# Nanobody design review: a helix-loop-helix surface on a bacterial transcriptional regulator

## The surface and the starting interface

The nanobody covers a patch of a bacterial transcriptional regulator made of two helices and the short loop that joins them. Leucines and an alanine give the patch a nonpolar middle, with glutamates, glutamines and other polar residues around it. All structures and outcomes here are computed rather than measured, with each effect on binding read from a predicted complex and the score of its interface.

Target sequence: MNQTEKKKKAILETTFHLLNQKTIREITVDEIAHKADVSKVTLFKYFHSKNQLINQVIRQNLNQLSLEIKTLIESNLDFNQTYQAILQLKIQQLEHYQPIFSENMMTQYTNSPELLDDDALSLQKQIYLLLFQKGQAEGKISSDYSQEDFLLILSIFNSGVKGLSMNLLIEKAEIVSRFFLNGWK

Starting nanobody: QVQLVESGGGSVQAGGSLRLSCAASGYIRSFKTVGWFRQAPGKEREGVAALFVNLGVAYYADSVKGRFTVSLDNAKNTVYLQMNSLKPEDTALYYCAAVRSLIPDLNDPNAYGYWGQGTQVTVSA

Co-folded model of the target and the binder:
């Protein structure tokens, strides 16, 4: 990894860490640069603004989760194991984030609507269609269900999971998974 | 630096069972994937099984599905390969391997950065 990539990585990691500790308003470019051991000039050369740096940290974390989900879907796991692994991955991601990070993401969505662009949403949709195709190929999804039906029902479950407390989600993950997986017969 | 050591190999008659161990000198859950590979004489190394360590799911080559099971003993820092209903074609040198990424392809040995020395399994007809 070259020097430019090392500095960019240090800035992104420092920013992610700070976003887990305090509000966006409390974070300064001076603090990021100091903790990442780079100059402010270097930081602005790579990321242009505090707002764009924060957007890139948030996008990078969303993209990383999406890529890991895709990896699970493309693996030799069967359909049931794949869904269970995806749910566990999302639970672990939620456990990794401090509550303040979620607040910072919401603040940034308000301030930077372009953060959730069409390309990111299209990528997520494409990844979950691969899951549908796995289920169909294994005979786990009845031919009565379309891909649009799958995406709708998956969306309902994903939204419902976001609304649960961490303790309840951990406690009930197996029942939620079993209900979802048996629904496609 | 984490080191991997296999044990539990040996000779067994067809239909028998063996349990292989892959012990890590460091923290095994620092890895995302632990895989089992085997190499029979005159053949290429092939993937047998893989465990997504922190997700608790495993996948298997078709030739061993239903006969082999991978598990983790977190307290002992050890991954096991339970091999049941062994066949002469299972005869091989068995390796464990580890990496800090999710590896989707069972037959991607180049993706693994940490390897044990191997343990021999011999299955007699």
């Amino acid at each position: 990894m070259n020097q430019t990539e090392k500095k960019k990585k240090a800035i992104l990691e420092t920013t992610f860490h700070l976003l887990n500790q305090k509000t966006i308003r409390e974070i300064t470019v001076d603090e990021i640069a100091h903790k990442a051991d780079v100059s402010k000039v270097t930081l602005f050369k790579y990321f242009h603004s505090k707002n764009q740096l924060i957007n890139q940290v948030i996008r990078q974390n969303l993209n990383q989760l999406s890529l890991e989900i895709k990896t699970l879907i493309e693996s030799n796991l069967d359909f049931n194991q794949t869904y269970q692994a995806i749910l566990q991955l999302k639970i672990q991601q939620l456990e990794h984030y401090q509550p303040i990070f979620s607040e910072n993401m919401m603040t940034q969505y308000t301030n930077s609507p372009e953060l959730l662009d069409d390309d990111a949403l299209s990528l997520q949709k494409q990844i979950y269609l691969l899951l549908f195709q796995k289920g169909q190929a294994e005979g786990k999804i009845s031919s009565d269900y379309s891909q649009e039906d799958f995406l709708l029902i998956l969306s309902i479950f994903n939204s419902g999971v976001k609304g649960l407390s961490m303790n309840l989600l951990i406690e009930k993950a197996e029942i939620v998974s079993r209900f979802f997986l048996n629904g496609w017969k | 630096q984490v080191q991997l050591v296999e044990s539990g190999g040996g000779s067994v008659q067809a239909g028998g069972s063996l349990r292989l161990s892959c012990a890590a000198s460091g923290y095994i859950r620092s890895f995302k994937t632990v895989g089992w590979f085997r190499q029979a004489p005159g053949k290429e190394r092939e993937g047998v099984a893989a465990l997504f360590v922190n997700l608790g799911v495993a996948y298997y080559a078709d030739s061993v599905k239903g006969r082999f099971t991978v598990s983790l003993d977190n307290a002992k820092n050890t991954v096991y390969l339970q091999m049941n209903s062994l066949k002469p074609e299972d005869t091989a040198l068995y390796y464990c391997a580890a990496v800090r990424s999710l590896i989707p392809d069972l037959n991607d040995p180049n993706a693994y950065g940490y390897w044990g020395q191997g343990t021999q399994v011999t299955v007699s007809a």

Residues are numbered sequentially along each chain, not by an antibody scheme. In the starting model, binder K32 in CDR1 forms a salt bridge with target E68 on the first helix. Binder L102 and P104 in CDR3 lie along that helix and the start of the loop. CDR2 spans the loop and the second helix, using the side chains of F52, L55, V57 and Y59 and backbone hydrogen bonds at N54 and A58. Each step makes one swap in the parent sequence, meaning the best design so far, and is compared with it.

## CDR2 against the second helix

Step 1 swaps N to G at position 54, and the result is superior by the score. Binder N54 makes a backbone hydrogen bond to target Q92, and G54 keeps it, so the asparagine side chain is not needed for that bond. The unchanged contact does not explain the gain, though glycine allows backbone angles that may let CDR2 turn with less strain. G54 enters the parent sequence.

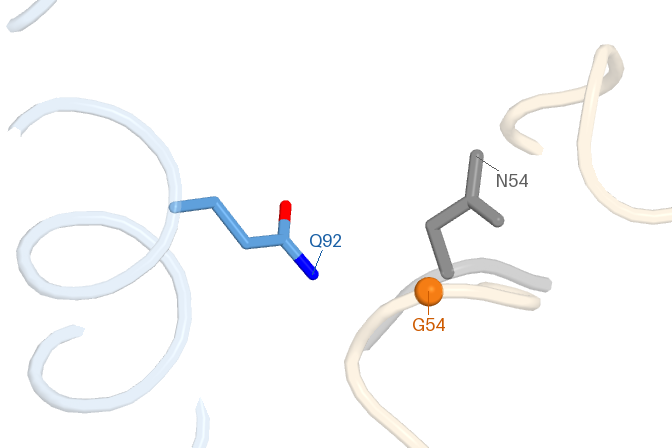
N to G at position 54 beside target Q92, with the old side chain in gray, the new residue in orange and the target in blue. Each close-up shows one of several predicted models, with close polar atoms joined by dashes; the text counts only contacts that most of the models share.

Step 2, V to I at position 57, is far inferior by the score. Binder V57 rests against target L77 and A85, where the loop meets the second helix. With isoleucine, the prediction no longer places the nanobody with confidence, so there are no reliable new contacts to examine. Why one added carbon costs so much in this parent sequence is unclear. V57 stays.

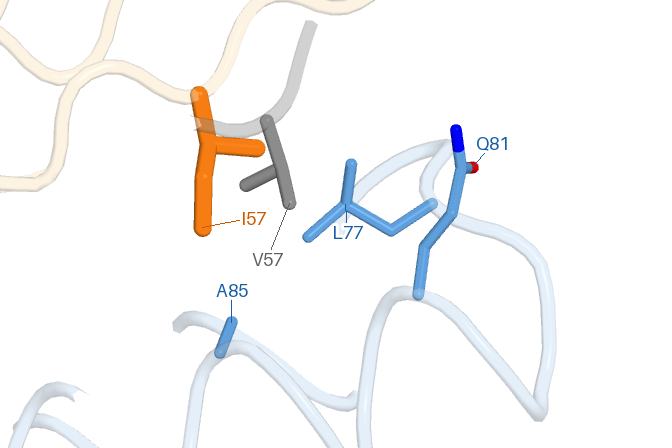
V to I at position 57, with target L77, Q81 and A85.

Step 3 changes L to F at position 55 and is inferior by a wide margin. In the parent sequence, binder L55 reaches both helices, touching target L72 on the first and A85, Q88 and L89 on the second. The phenylalanine variant yields no dependable model of the complex. Both residues are nonpolar, which suggests a problem of shape: a broad, rigid ring may not fit where a branched leucine does. The swap is dropped.

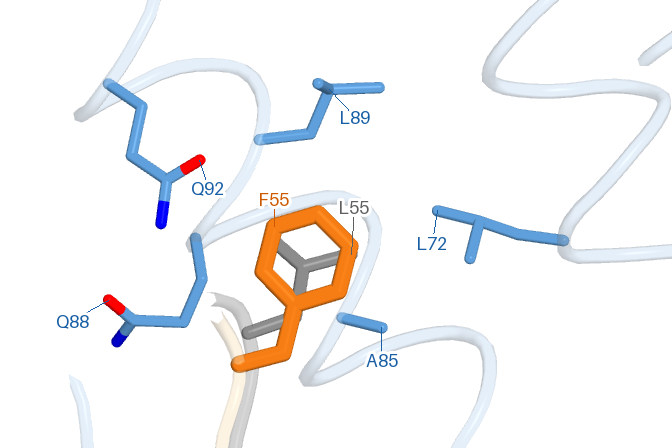
L to F at position 55, among target L72, A85, Q88, L89 and Q92.

## The connecting loop and its flanks

Step 4 swaps P to L at position 104 in CDR3, and by the score the variant is far inferior. Binder P104 lies against target T71 and S75, where the first helix ends, whereas the leucine variant has no trustworthy placement. Proline is compact and restricts its own backbone, so leucine may loosen CDR3 while putting nonpolar bulk against a polar spot. P104 is retained.

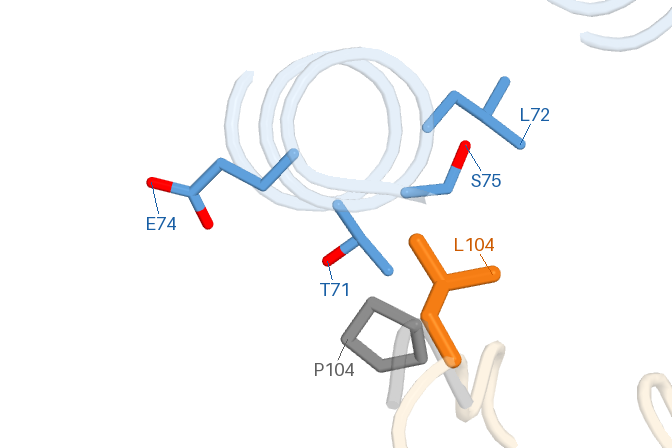
P to L at position 104, with target T71, L72, E74 and S75.

Step 5, A to S at position 58 in CDR2, comes out about level with the parent sequence. Either residue hydrogen bonds to target Q81 through the backbone. The serine hydroxyl finds no new partner on the target, which fits the lack of change. The swap is not carried forward.

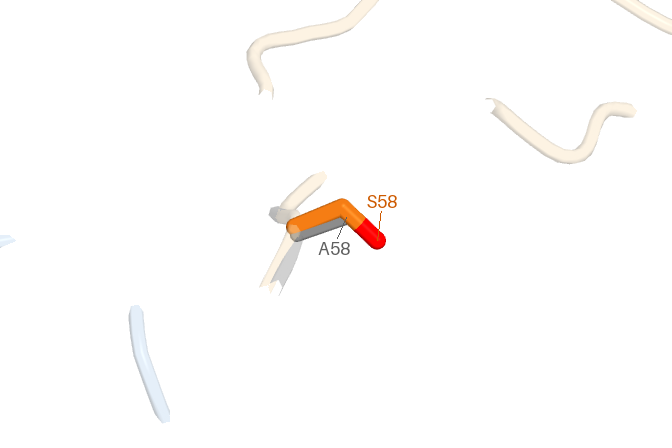
A to S at position 58, with no target residue close enough to be drawn.

Step 6 changes P to H at position 104 and is inferior by the score. Histidine keeps the contacts with target T71 and S75 and adds one with E74, but over in CDR2 the backbone hydrogen bond between binder A58 and target Q81 disappears. The larger ring may shift how the whole nanobody sits, so that a contact gained locally is paid for elsewhere. The parent sequence keeps its proline.

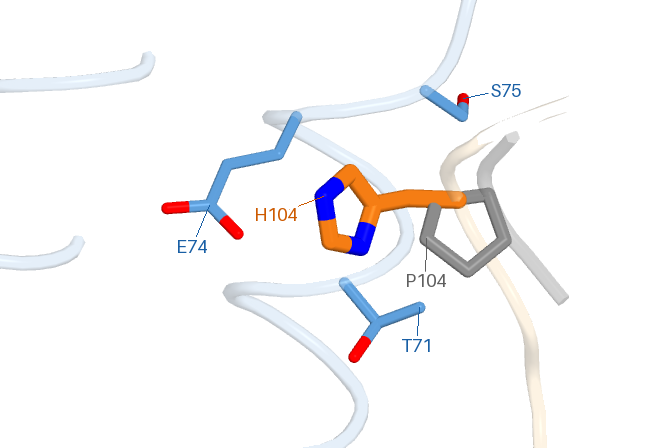
P to H at position 104, with target T71, E74 and S75.

In step 7, Y to K at position 59 gives a far inferior design. Binder Y59 covers N76 and L77 in the target's loop, and with lysine the position of the nanobody becomes uncertain. A plausible reading is that a flexible, charged chain cannot replace a flat aromatic surface over this loop. Y59 remains.

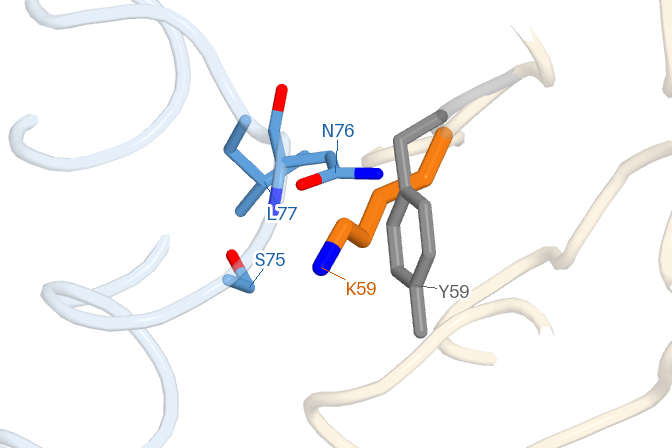
Y to K at position 59, with the variant laid onto the parent sequence's pose beside target S75, N76 and L77.

## The edges at target Q81 and E74

Step 8 swaps A to Y at position 58, and this variant is superior by the score. The residue keeps its backbone hydrogen bond to target Q81, and the changes appear elsewhere. Binder V57 now also touches Q81, and binder L106 in CDR3 gains both packing and a backbone hydrogen bond with target N76. In exchange, binder Y59 loses contact with target L77, and binder P104 with target S75. The tyrosine seems to act by reseating the nanobody, since it gains no target partner of its own. Y58 joins G54 in the parent sequence.

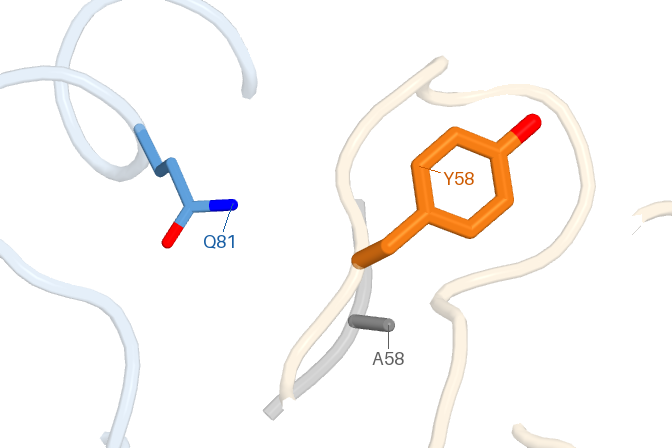
A to Y at position 58, next to target Q81.

Step 9, P to K at position 104, leaves the score about where it is. In the updated parent sequence, binder P104 touches target T71 and E74, and its backbone hydrogen bonds to the backbone of N76. Lysine keeps that bond and the E74 contact, gives up T71, and forms a salt bridge with E74. The charge pair may just offset the lost packing and rigidity. Leucine and histidine are judged against an earlier parent sequence, so lysine's milder outcome cannot be credited to charge alone. P104 stays.

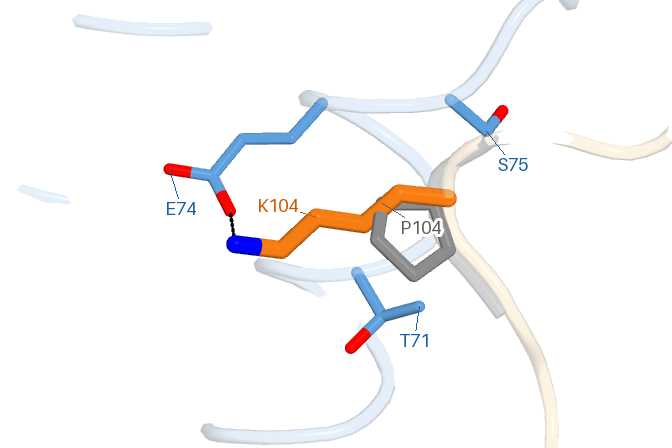
P to K at position 104, with target T71, E74 and S75.

Step 10 changes I to V at position 103, with no clear difference by the score. Binder I103 only grazes target T71 and S75, and valine does the same. Trimming a carbon from a side chain so lightly engaged probably changes little of the buried surface. The parent sequence keeps I103.

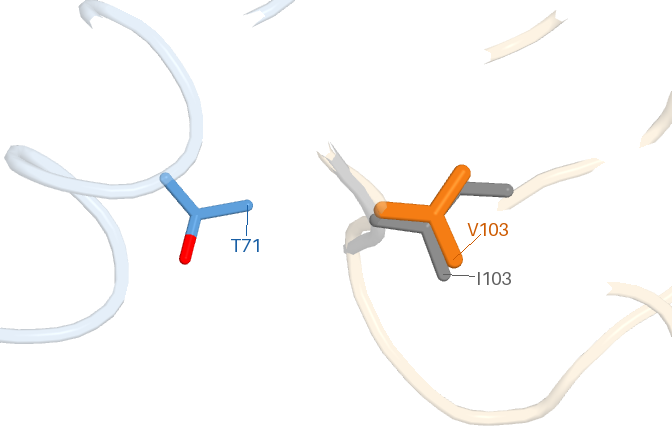
I to V at position 103, near target T71.

Step 11 repeats V to I at position 57, now alongside Y58, and it scores on a par with the parent sequence. Like valine, isoleucine rests on target L77 and A85, but it touches Q84 in place of Q81. Meanwhile binder F52 loses its contact with target S75, and binder G54 its hydrogen bond to target Q92. The only sequence difference from step 2 is at position 58, so tolerance for this swap appears to depend on that neighbor. V57 is kept.

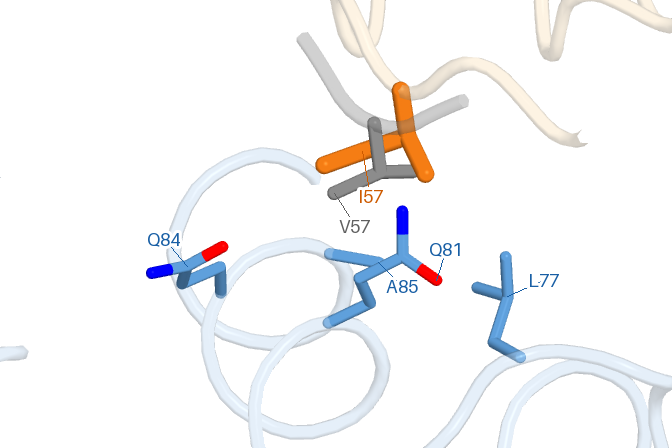
V to I at position 57, with target L77, Q81, Q84 and A85.

Step 12 swaps Y to F at position 58, and the two designs are roughly equal by the score. The backbone hydrogen bond to target Q81 persists without the tyrosine hydroxyl. Since serine behaves like alanine here and phenylalanine like tyrosine, the benefit most likely comes from the ring or its bulk. Y58 remains in place.

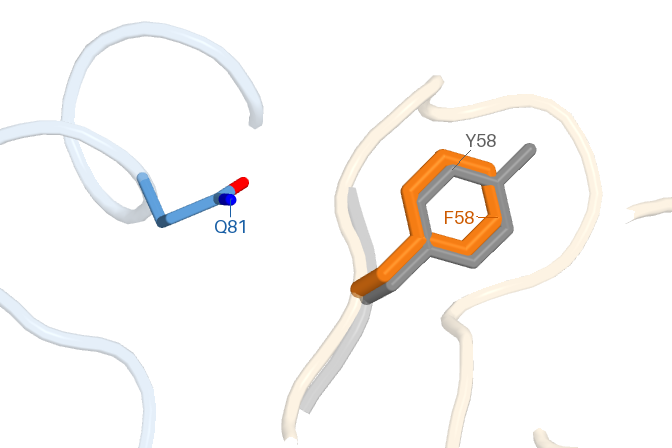
Y to F at position 58, next to target Q81.

## Packing around target L72 and N76

Step 13, L to A at position 102, is far inferior by the score. Binder L102 lies along the first helix against target E68, T71 and L72, while alanine reaches only T71. The likely cost is the lost cover over L72 and the nonpolar stem of E68, the same glutamate that pairs with binder K32. L102 is retained.

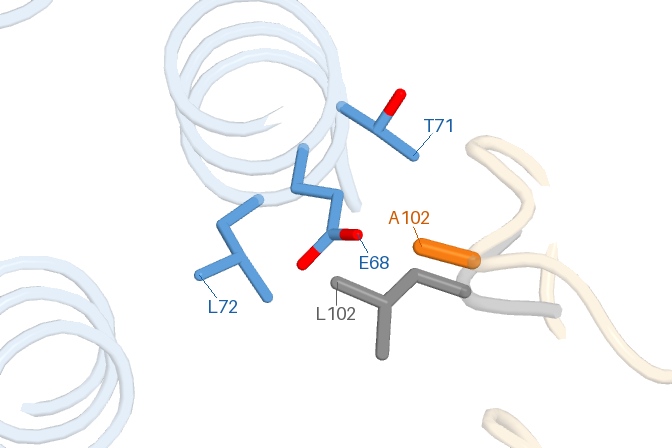
L to A at position 102, with target E68, T71 and L72.

Step 14 changes F to M at position 52, and the design is greatly inferior to the parent sequence. The ring of binder F52 sits on target L72, S75 and L77, bridging the first helix and the loop. With methionine, the prediction settles on no convincing arrangement of the two proteins. Methionine is nonpolar too, but it is thinner and more flexible, and it may fail to span the two leucines. F52 stays.

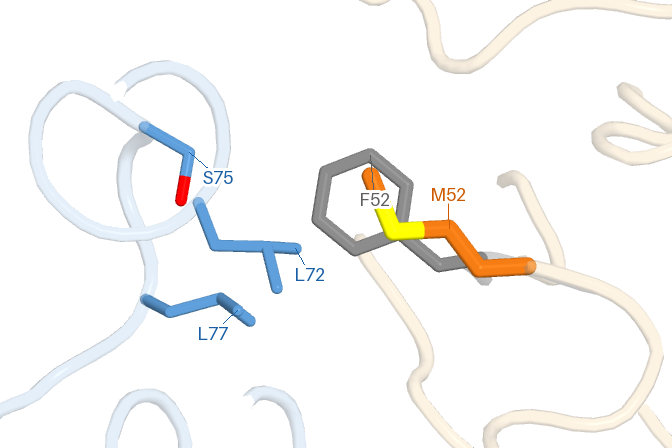
F to M at position 52, with target L72, S75 and L77.

In step 15, L to K at position 106 proves far inferior by the score. Binder L106 both leans on target N76 and makes a backbone hydrogen bond to it. Lysine still forms a hydrogen bond with N76, but the packing is gone. This suggests that close nonpolar contact matters even against a polar residue, although the added charge could also unsettle CDR3. The swap is discarded.

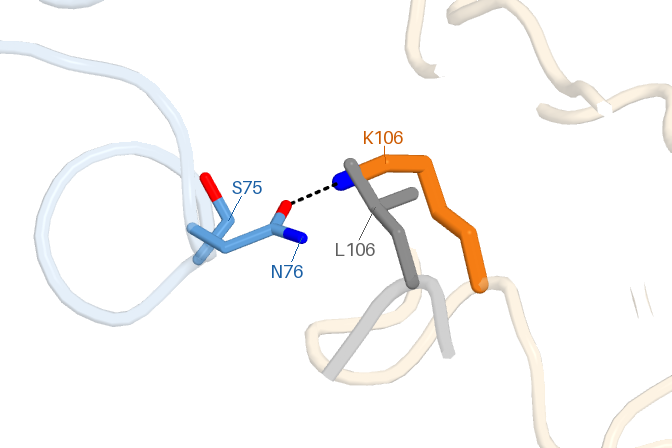
L to K at position 106, with target S75 and N76.

## The whole interface

The best design overall is the one from step 8, carrying N to G at position 54 and A to Y at position 58. It is far superior to the starting nanobody by the score, and its interface is predicted with moderate confidence.

Final nanobody: QVQLVESGGGSVQAGGSLRLSCAASGYIRSFKTVGWFRQAPGKEREGVAALFVGLGVYYYADSVKGRFTVSLDNAKNTVYLQMNSLKPEDTALYYCAAVRSLIPDLNDPNAYGYWGQGTQVTVSA

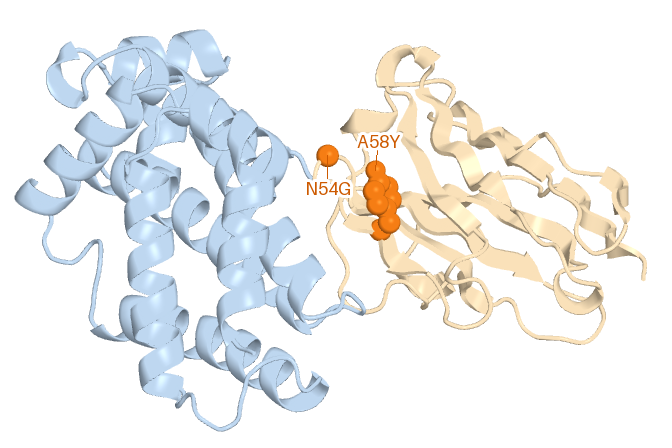
The whole final complex, with the target in pale blue, the binder in pale orange and the side chains that differ from the start as orange spheres.

The predictions favor a binder that covers target L72, L77, A85 and L89 with closely fitted nonpolar side chains: an aromatic ring at binder position 52, leucines at 55 and 102, and valine at 57, where isoleucine is tolerated with Y58 but not with A58. Around target N76 they favor binder Y59 and L106, along with proline at 104, where lysine is an even trade in the presence of Y58. At the edge of CDR2 they prefer glycine at 54 and tyrosine or phenylalanine at 58, with backbone hydrogen bonds to target Q92 and Q81 respectively. Binder K32 keeps its salt bridge to target E68, though no step tests it, and position 103 accepts isoleucine or valine.

The swaps to avoid, as modelled, are phenylalanine at 55, methionine at 52, alanine at 102, leucine or histidine at 104, and lysine at 59 or 106. Across the middle of this patch, the predictions reward a side chain's size and shape as well as its nonpolar character.